# Reworking a Helical Minibinder Against an Rrf2 Family Regulator

The target is an Rrf2 family transcriptional regulator from Gemmatimonadota.

Target sequence: MRVTTWAEYGLIVAAHLARRDSEAPMPARELAGEEGLPADYVEQILLKLRRAGIVRSARGARGGYTLARPPESVSVRDVIEAAEHRTFQVNCDSRPVHPHRCGPGGDCAIRPVWRALQLRIDQLLDSVSLADLSRGEAAVEELVSQSV

Starting binder sequence: GMSRGERLERELERLRAEQRELRREAREIFRDLWEASERFKGNKALRRLVKFIMKIAREVLRAARRILREAIEEVRRALRELRRRR

Folding the sequences together gives this model.
Amino acid sequence: MRVTTWAEYGLIVAAHLARRDSEAPMPARELAGEEGLPADYVEQILLKLRRAGIVRSARGARGGYTLARPPESVSVRDVIEAAEHRTFQVNCDSRPVHPHRCGPGGDCAIRPVWRALQLRIDQLLDSVSLADLSRGEAAVEELVSQSV
Amino acid sequence: GMSRGERLERELERLRAEQRELRREAREIFRDLWEASERFKGNKALRRLVKFIMKIAREVLRAARRILREAIEEVRRALRELRRRR
């Protein structure tokens, strides 16, 4: 299971926009400076988030980015998929490391378990919104402690 | 053609290879999640989320280890049974 730099920066950037009290667009370079991230990566991330409909851009001297949807309508999964086109991948279909273990049509005793892990991770990532992240660690702790 | 005994021996080898790969994947999963936790150090909410993913991964990997162990024992029992009937 891998978390790429794109997914990590995507979550940081989206969470930053969700935490802002201001409706004014956030310039990409200013966001990068505040989070200590490489500006070129933040610009690429914002373009990916815009293509996914998570952020919108505004032109001009006061231009920049804002969320395109309410933060409670954007899940952590939405951001990860926008940043890298996939969620975390743990199943045999995405990482076949042994032909008879994980190949299509192969007899793989643990394939259903990998699929169950993937489902559990996806469900968790769907259940946490940018609004939850902006409310802080205690809110996330409460939300995840209530899940079965 | 392979005999029934030879098929069972190959199945056991395959399952043991799956055990080794499961341990490798587990180490990679937790290494990757720990690294993500370090990169989210400035965002406590994201760190907590990663820690919960780790908890889920631990639960599922425990189940995977159990399933694989039981499958291996099932094949070993079949081999012992086949060898006793000779």

Everything said here about structure and binding is computed, from modelled complexes and how favourable their interfaces look, and none of it is measured.

## Lysine in place of Glu25

Q: Does lysine in place of Glu25 make this binder stickier to the target? Glu25 sits on the binder's first helix, where its side chain lies against the target's Trp114.

A: Yes, stickier, by prediction. Lys25 keeps its contact with Trp114, adds one with the target's Asn91, and its side chain hydrogen-bonds to the backbone of Asn91. The likely reason is that the long, polar lysine can rest on the aromatic ring and still reach a polar partner. The gain comes even though the binder's Glu28 loses its salt bridge with the target's Arg95. Lys25 joins the best design so far.

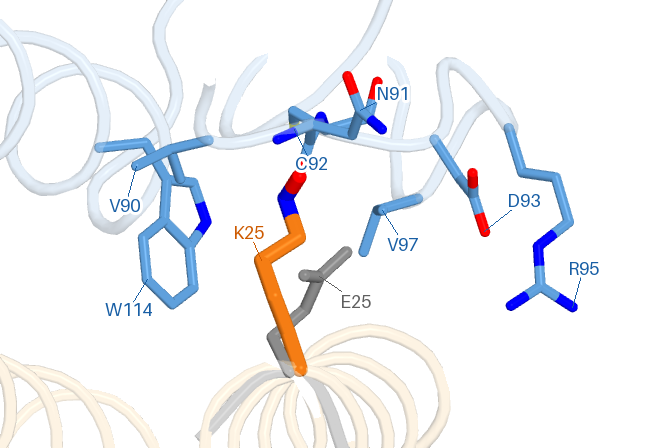
Close-up of lysine in place of Glu25, with the old side chain gray, the new one orange and target residues including Asn91, Arg95 and Trp114 blue. Only one of the repeated predictions is pictured each time, with dashes for its possible hydrogen bonds; the text follows the consensus of the predictions, so the two can differ.

## Phenylalanine in place of Leu49

Q: Predict the outcome of phenylalanine in place of Leu49 on complex formation with the target. Leu49 is on the binder's second helix, in contact with the target's Val76 and Leu124.

A: Complex formation is predicted to be strongly disfavoured. The model no longer places this residue against the target with any confidence, so there are no new contacts to read. Both side chains are hydrophobic, so size is the likelier problem: the larger aromatic ring may not fit where leucine did. Leu49 stays.

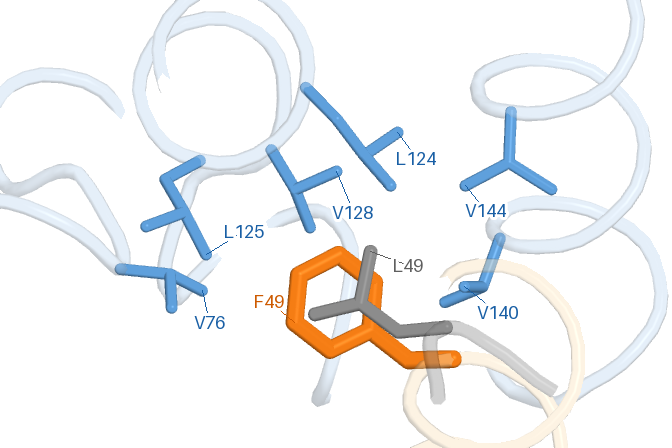
Close-up of phenylalanine in place of Leu49, with the target's Val76, Leu124, Leu125, Val128, Val140 and Val144.

## Glutamate in place of Arg39, isoleucine in place of Leu68

Q: What's the verdict on glutamate in place of Arg39 together with isoleucine in place of Leu68? Arg39, on helix 1, lies against the target's Glu8 and forms a salt bridge with it. Leu68, on helix 2, touches the target's Ile110.

A: Unfavourable, with weaker binding predicted. Glu39 now sits beside Glu8 with the same negative charge, while Ile68 still touches Ile110. Swapping attraction for repulsion at Glu8 is the likelier cause, though the two mutations came together and neither is isolated. Neither is kept.

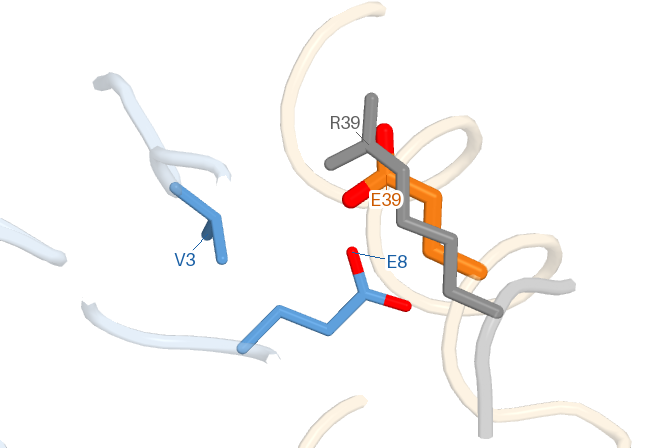
Close-up of glutamate in place of Arg39, with the target's Val3 and Glu8.

## Tyrosine in place of Asn43

Q: Does tyrosine in place of Asn43 make this binder stickier to the target? Asn43 lies in the loop between the binder's two helices and makes only faint contact with the target's Ala15 and Arg19.

A: Yes, stickier, the model predicts. Tyr43 rests against the target's Ile12 and hydrogen-bonds to the target's Glu35. Its large ring with a polar hydroxyl probably lets it serve a hydrophobic and a charged neighbour at once, where asparagine did little. One side effect looks less welcome: the binder's Arg14 now sits near the target's Arg101, like charge to like. Tyr43 is carried forward.

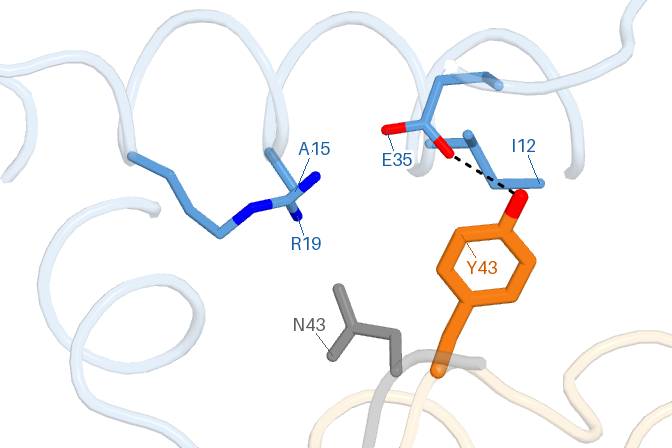
Close-up of tyrosine in place of Asn43, with the target's Ile12, Ala15, Arg19 and Glu35.

## Glutamate in place of Arg48, leucine in place of Ile56, leucine in place of Glu59

Q: Predict the outcome of glutamate in place of Arg48, leucine in place of Ile56 and leucine in place of Glu59 on complex formation with the target. All three are on helix 2. Arg48 touches the target's Glu137 and Val140 and forms salt bridges with Glu137 and Glu141. Ile56 lies against the target's Arg120 and Leu124, and Glu59 pairs with Arg120.

A: Complex formation is predicted to be strongly disfavoured. Glu48 faces Glu137 and Glu141 with matching negative charge, Leu56 keeps only light contact, and Leu59 has no lasting contact with the target. Lost charge pairing and new repulsion probably contribute, but this variant cannot divide the blame among the three. The best design so far is unchanged.

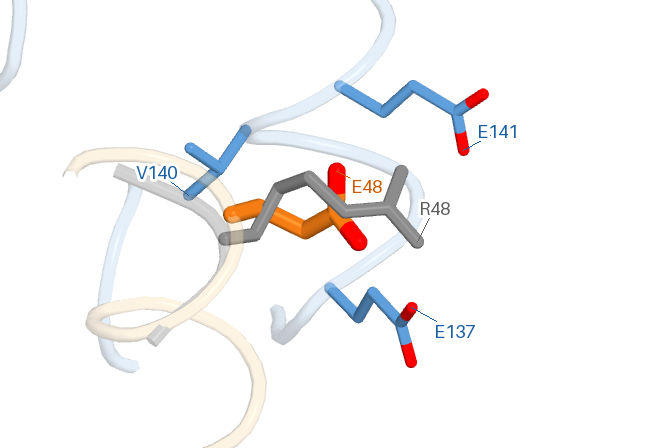
Close-up of glutamate in place of Arg48, with the target's Glu137, Val140 and Glu141.

## Tyrosine in place of Arg39, alanine in place of Val50

Q: What's the verdict on tyrosine in place of Arg39 with alanine in place of Val50? In the best design so far, Arg39 touches the target's Val3 and Glu8, forms a salt bridge with Glu8, and hydrogen-bonds through its side chain to the backbone of Val3. Val50, on helix 2, lies against the target's Phe88.

A: Unfavourable, with much weaker binding predicted. Tyr39 still touches Glu8 but cannot form the salt bridge, and Ala50 is too small to hold a steady contact. The binder's Ile29 and Asp32 also lose the target's Met1. The missing positive charge at position 39 is a plausible cause, but the pair is not separated. Both mutations are dropped.

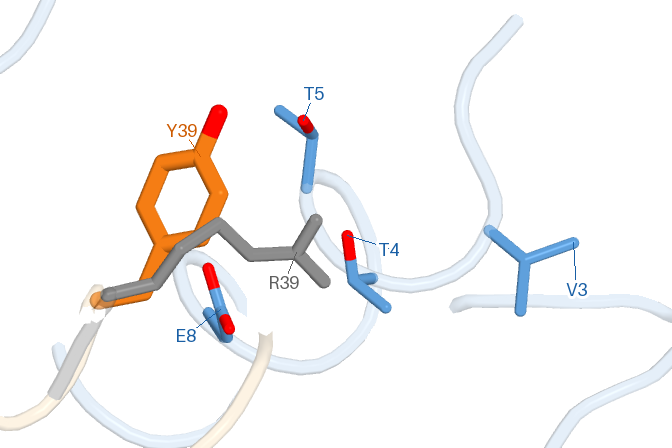
Close-up of tyrosine in place of Arg39, with the target's Val3, Thr4, Thr5 and Glu8.

## Glutamine in place of Glu18, alanine in place of Leu22

Q: Does glutamine in place of Glu18 plus alanine in place of Leu22 make this binder stickier to the target? Both are on helix 1. Glu18 touches the target's Ala109 and hydrogen-bonds through its side chain to the backbone of Ile110. Leu22 lies against the target's Trp114.

A: No, less sticky, by prediction. Gln18 and Ala22 are both left with only faint contacts. The small alanine probably gives up much of leucine's hydrophobic contact with Trp114, although the loss of charge at position 18 may matter too. Glu18 and Leu22 remain.

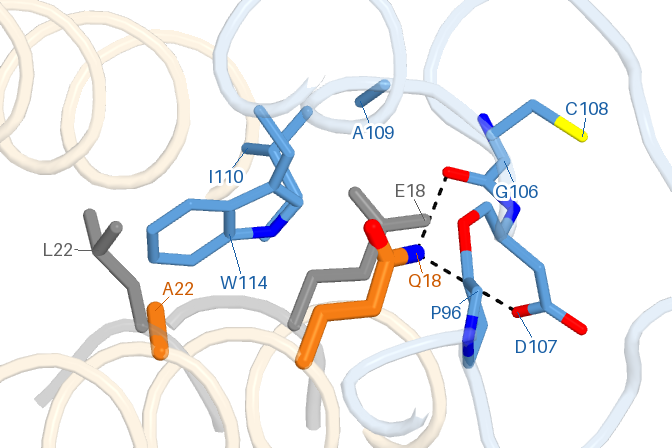
Close-up of glutamine in place of Glu18 and alanine in place of Leu22, with target residues including Ala109, Ile110 and Trp114.

## Glutamine in place of Arg14, methionine in place of Ile67

Q: Predict the outcome of glutamine in place of Arg14 and methionine in place of Ile67 on complex formation with the target. Arg14, on helix 1, lies against the target's Arg101, which carries the same charge. Ile67, on helix 2, has no steady contact with the target.

A: Complex formation is predicted to be favoured. Position 14 now touches the target's His98 as well as Arg101, and its backbone hydrogen-bonds to His98. Met67 only grazes Ala109 and Val113. Nearby, the binder's Glu11 forms a salt bridge with Arg101, and Lys25 forms one with the target's Asp93. Removing the clash of positive charges is a likely help, though methionine's share is unknown. Both mutations are carried forward.

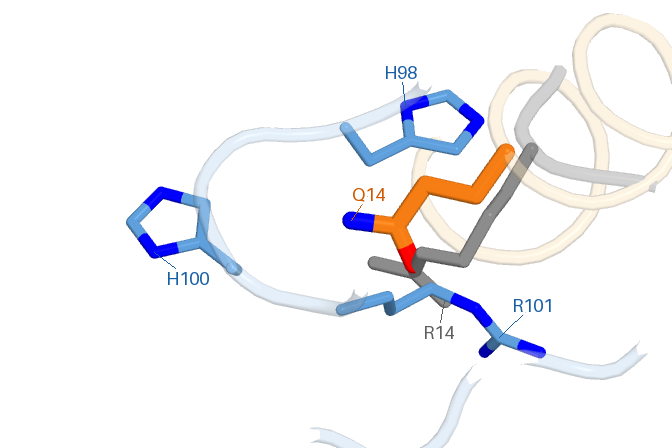
Close-up of glutamine in place of Arg14, with the target's His98, His100 and Arg101.

## Lysine in place of Phe52

Q: What's the verdict on lysine in place of Phe52? This helix 2 residue lies against the target's Leu124, Val144 and Val148.

A: Neutral. Binding is predicted to be unchanged. Lys52 keeps only a slight contact with Leu124, so a loss might have been expected, and the contacts don't explain why none appears. Phe52 stays.

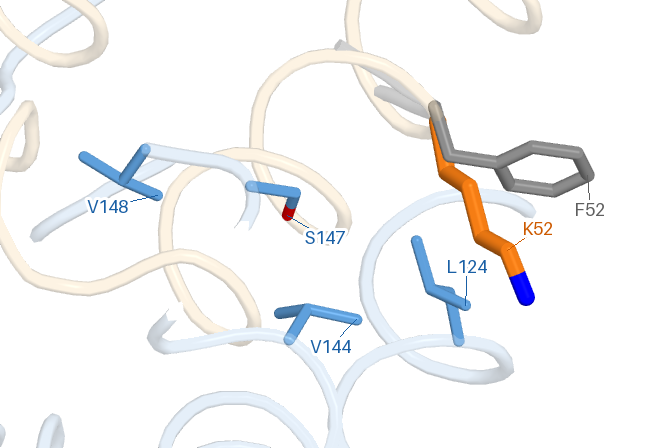
Close-up of lysine in place of Phe52, with the target's Leu124, Val144, Ser147 and Val148.

## Valine in place of Arg48

Q: Does valine in place of Arg48 make this binder stickier to the target? Arg48 touches the target's Glu137 and Val140 and forms a salt bridge with Glu141.

A: No, about equally sticky, the model predicts. Val48 touches Glu137, Val140 and Glu141, and the binder's Lys51 now forms a salt bridge with Glu141. Hydrophobic contact with Val140, plus the charge supplied by Lys51, may make up for the lost arginine. The best design so far keeps Arg48.

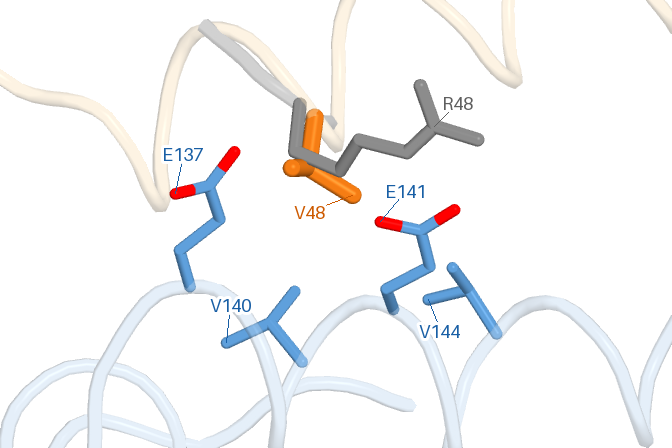
Close-up of valine in place of Arg48, with the target's Glu137, Val140, Glu141 and Val144.

## Valine in place of Ala36

Q: Predict the outcome of valine in place of Ala36 on complex formation with the target. Ala36, on helix 1, touches the target's Val3.

A: Predicted to leave complex formation unaffected. Val36 still touches Val3. The binder's Phe40 gains contact with the target's Ile12, but Arg39 loses its hydrogen bond to the backbone of Val3, so small gains and losses may cancel. Ala36 stays.

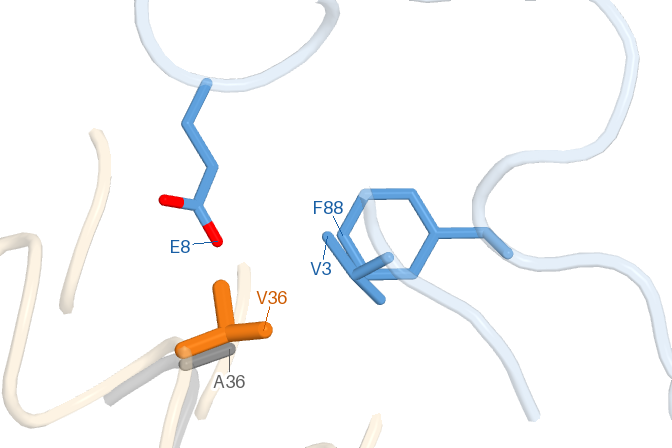
Close-up of valine in place of Ala36, with the target's Val3, Glu8 and Phe88.

## Proline in place of Ala57

Q: What's the verdict on proline in place of Ala57? Ala57 lies within helix 2 and touches the target's Leu117.

A: Unfavourable, with much weaker binding predicted. Pro57 still touches Leu117, so the local contact is not the issue. Proline fits poorly inside a helix, and a disturbed helix 2 is the likely reason. On helix 1, Arg24 and Lys25 also lose their salt bridges with the target's Asp93. Ala57 is retained.

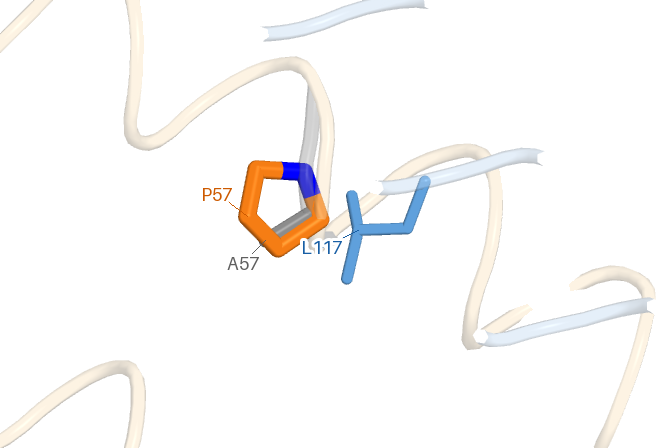
Close-up of proline in place of Ala57, with the target's Leu117.

## Serine in place of Ile56, lysine in place of Leu68

Q: Does serine in place of Ile56 with lysine in place of Leu68 make this binder stickier to the target? Ile56 lies against the target's Arg120 and Leu124, while Leu68 makes faint contact with Ala109 and Ile110.

A: No, less sticky, by prediction. Ser56 and Lys68 both make only slight contact, and the binder's Glu11 and Glu18 lose salt bridges with the target's Arg101. Small, polar serine is a poor stand-in for isoleucine beside Leu124, which probably hurts, but the pair is untested separately. Neither mutation is kept.

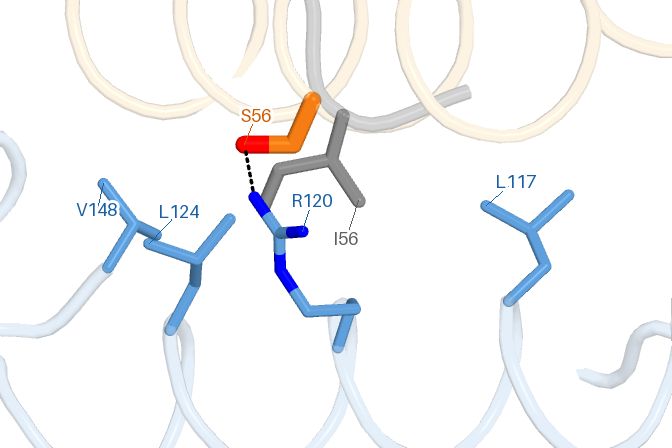
Close-up of serine in place of Ile56, with the target's Leu117, Arg120, Leu124 and Val148.

## Aspartate in place of Glu13, glutamine in place of Tyr43

Q: Predict the outcome of aspartate in place of Glu13 and glutamine in place of Tyr43 on complex formation with the target. Glu13, on helix 1, only brushes the target's His98. Tyr43 touches Ile12 and hydrogen-bonds to Glu35.

A: Predicted to leave complex formation unaffected. Asp13 has no steady contact, but Gln43 keeps both the contact with Ile12 and the hydrogen bond to Glu35. Glutamine is also polar and long enough to do both jobs, which may be why nothing is lost. Glu13 and Tyr43 stay.

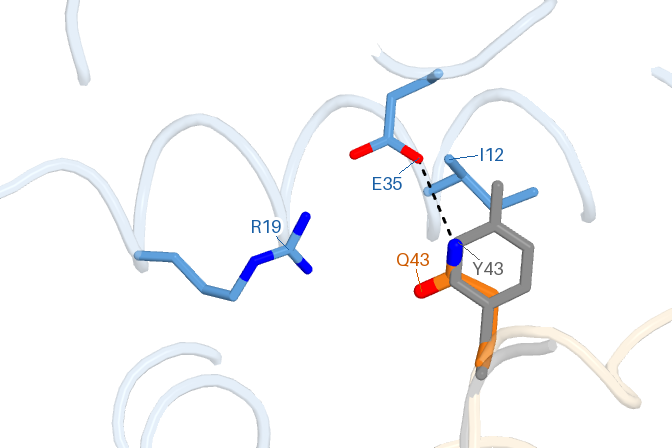
Close-up of glutamine in place of Tyr43, with the target's Ile12, Arg19 and Glu35.

## Alanine in place of Gln14

Q: What's the verdict on alanine in place of Gln14? Gln14 touches the target's His98 and Arg101, and its backbone hydrogen-bonds to His98.

A: Neutral. Binding is predicted to be unchanged. Ala14 still touches both residues, though the backbone hydrogen bond and Glu11's salt bridge with Arg101 are gone. Like glutamine, alanine brings no positive charge near Arg101, and that may be what counts here. Gln14 stays.

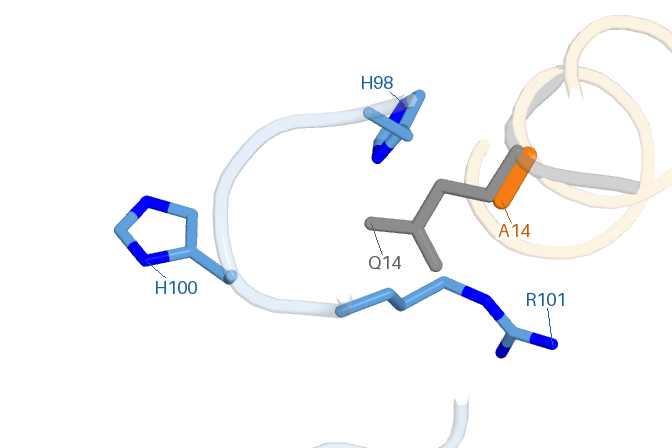
Close-up of alanine in place of Gln14, with the target's His98, His100 and Arg101.

## Glycine in place of Ala26, leucine in place of Phe40, valine in place of Arg48

Q: Does the trio of glycine in place of Ala26, leucine in place of Phe40 and valine in place of Arg48 make this binder stickier to the target? Ala26, on helix 1, has no steady target contact. Phe40, near the end of helix 1, touches the target's Val3 and Glu8. Arg48 touches Glu137 and Val140 and pairs with Glu141.

A: Yes, stickier, the model predicts. Gly26 still touches nothing steadily, Leu40 keeps Glu8 but not Val3, and Val48 touches Glu137, Val140 and Glu141. Tyr43 adds a side-chain hydrogen bond to the backbone of Glu35. Valine at position 48 was neutral alone, so the gain probably needs at least one of the other mutations; the contacts don't show which. All three are carried forward.

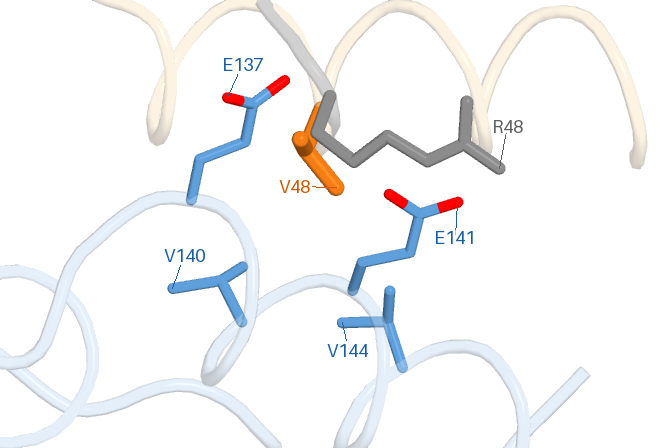
Close-up of valine in place of Arg48, with the target's Glu137, Val140, Glu141 and Val144.

## Aspartate in place of Glu59

Q: Predict the outcome of aspartate in place of Glu59 on complex formation with the target. Glu59, on helix 2, forms a salt bridge with the target's Arg120.

A: Predicted to leave complex formation unaffected. Asp59 has the same charge but a shorter side chain, and it makes no steady contact. The binder's Arg10 picks up a hydrogen bond to the target's His100, which may offset the lost salt bridge. Glu59 stays.

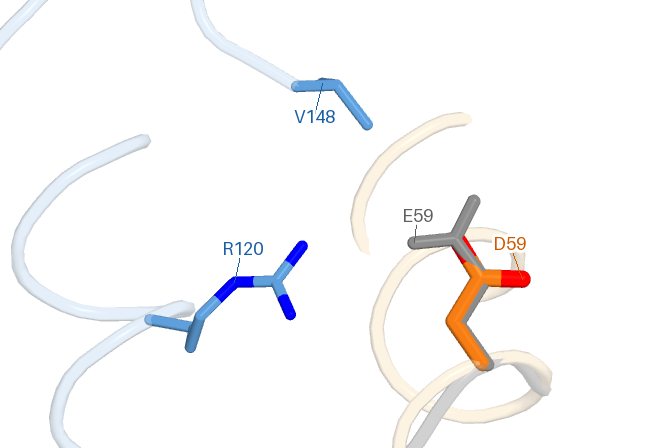
Close-up of aspartate in place of Glu59, with the target's Arg120 and Val148.

## Leucine in place of Glu13

Q: What's the verdict on leucine in place of Glu13? Glu13 only brushes the target's His98.

A: Neutral. Binding is predicted to be unchanged. Leu13 touches His98 just as faintly, so the side chain probably has little to act on here. Glu13 stays.

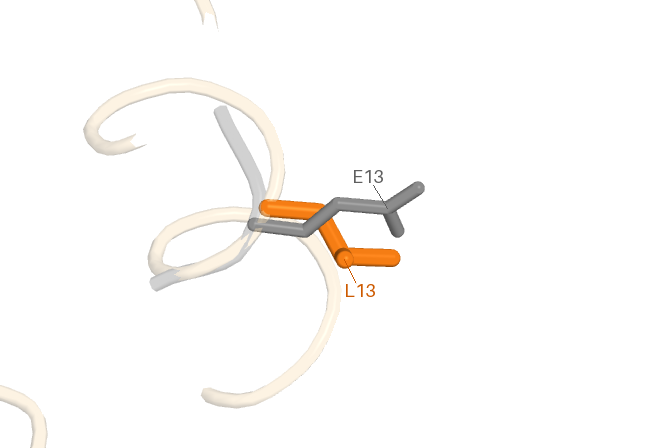
Close-up of leucine in place of Glu13, with no target residue close enough to be drawn.

## The final design

The best design overall carries Gln14, Lys25, Gly26, Leu40, Tyr43, Val48 and Met67, and is predicted to bind far better than the start.

Final binder sequence: GMSRGERLERELEQLRAEQRELRRKGREIFRDLWEASERLKGYKALRVLVKFIMKIAREVLRAARRMLREAIEEVRRALRELRRRR

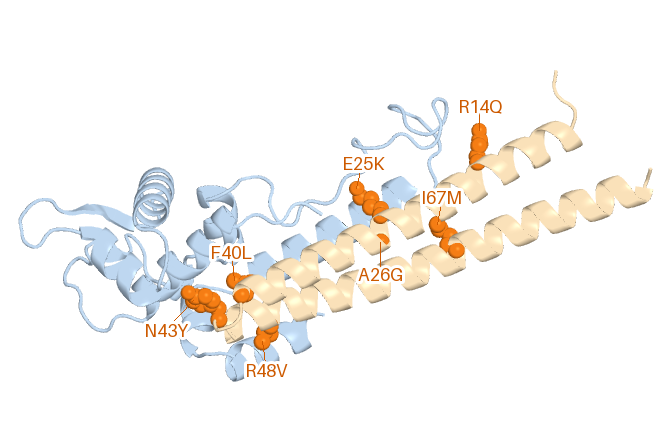
The whole final complex, with the target pale blue, the binder pale orange and the side chains that differ from the start shown as orange spheres.

## What this target wants from a binder

The predictions favor two helices that combine hydrophobic contact with well-placed charge. On helix 1, position 25 suits lysine, which reaches Asn91 beside Trp114. Position 14 should probably be uncharged near Arg101, since glutamine and alanine fare alike. Arginine looks valuable at position 39, facing Glu8: both variants that replace it do worse, though each carries a second mutation. Leucine at position 22 probably matters against Trp114, with the same caution.

In the loop, position 43 wants a side chain that reaches both Ile12 and Glu35; tyrosine does, and glutamine seems to.

On helix 2, position 49 favors leucine over phenylalanine. Position 48 accepts arginine or valine, while glutamate, facing Glu137 and Glu141, appears only in a failing trio. Isoleucine at position 56 is probably worth keeping, as both variants that change it do worse, again alongside other mutations. Positions 13, 36, 52 and 59 tolerate at least one substitution each.

Avoid proline within helix 2, negative charge facing Glu8, Glu137 or Glu141, and positive charge crowding Arg101. A lost contact is not always a lost binder, as positions 52 and 59 show.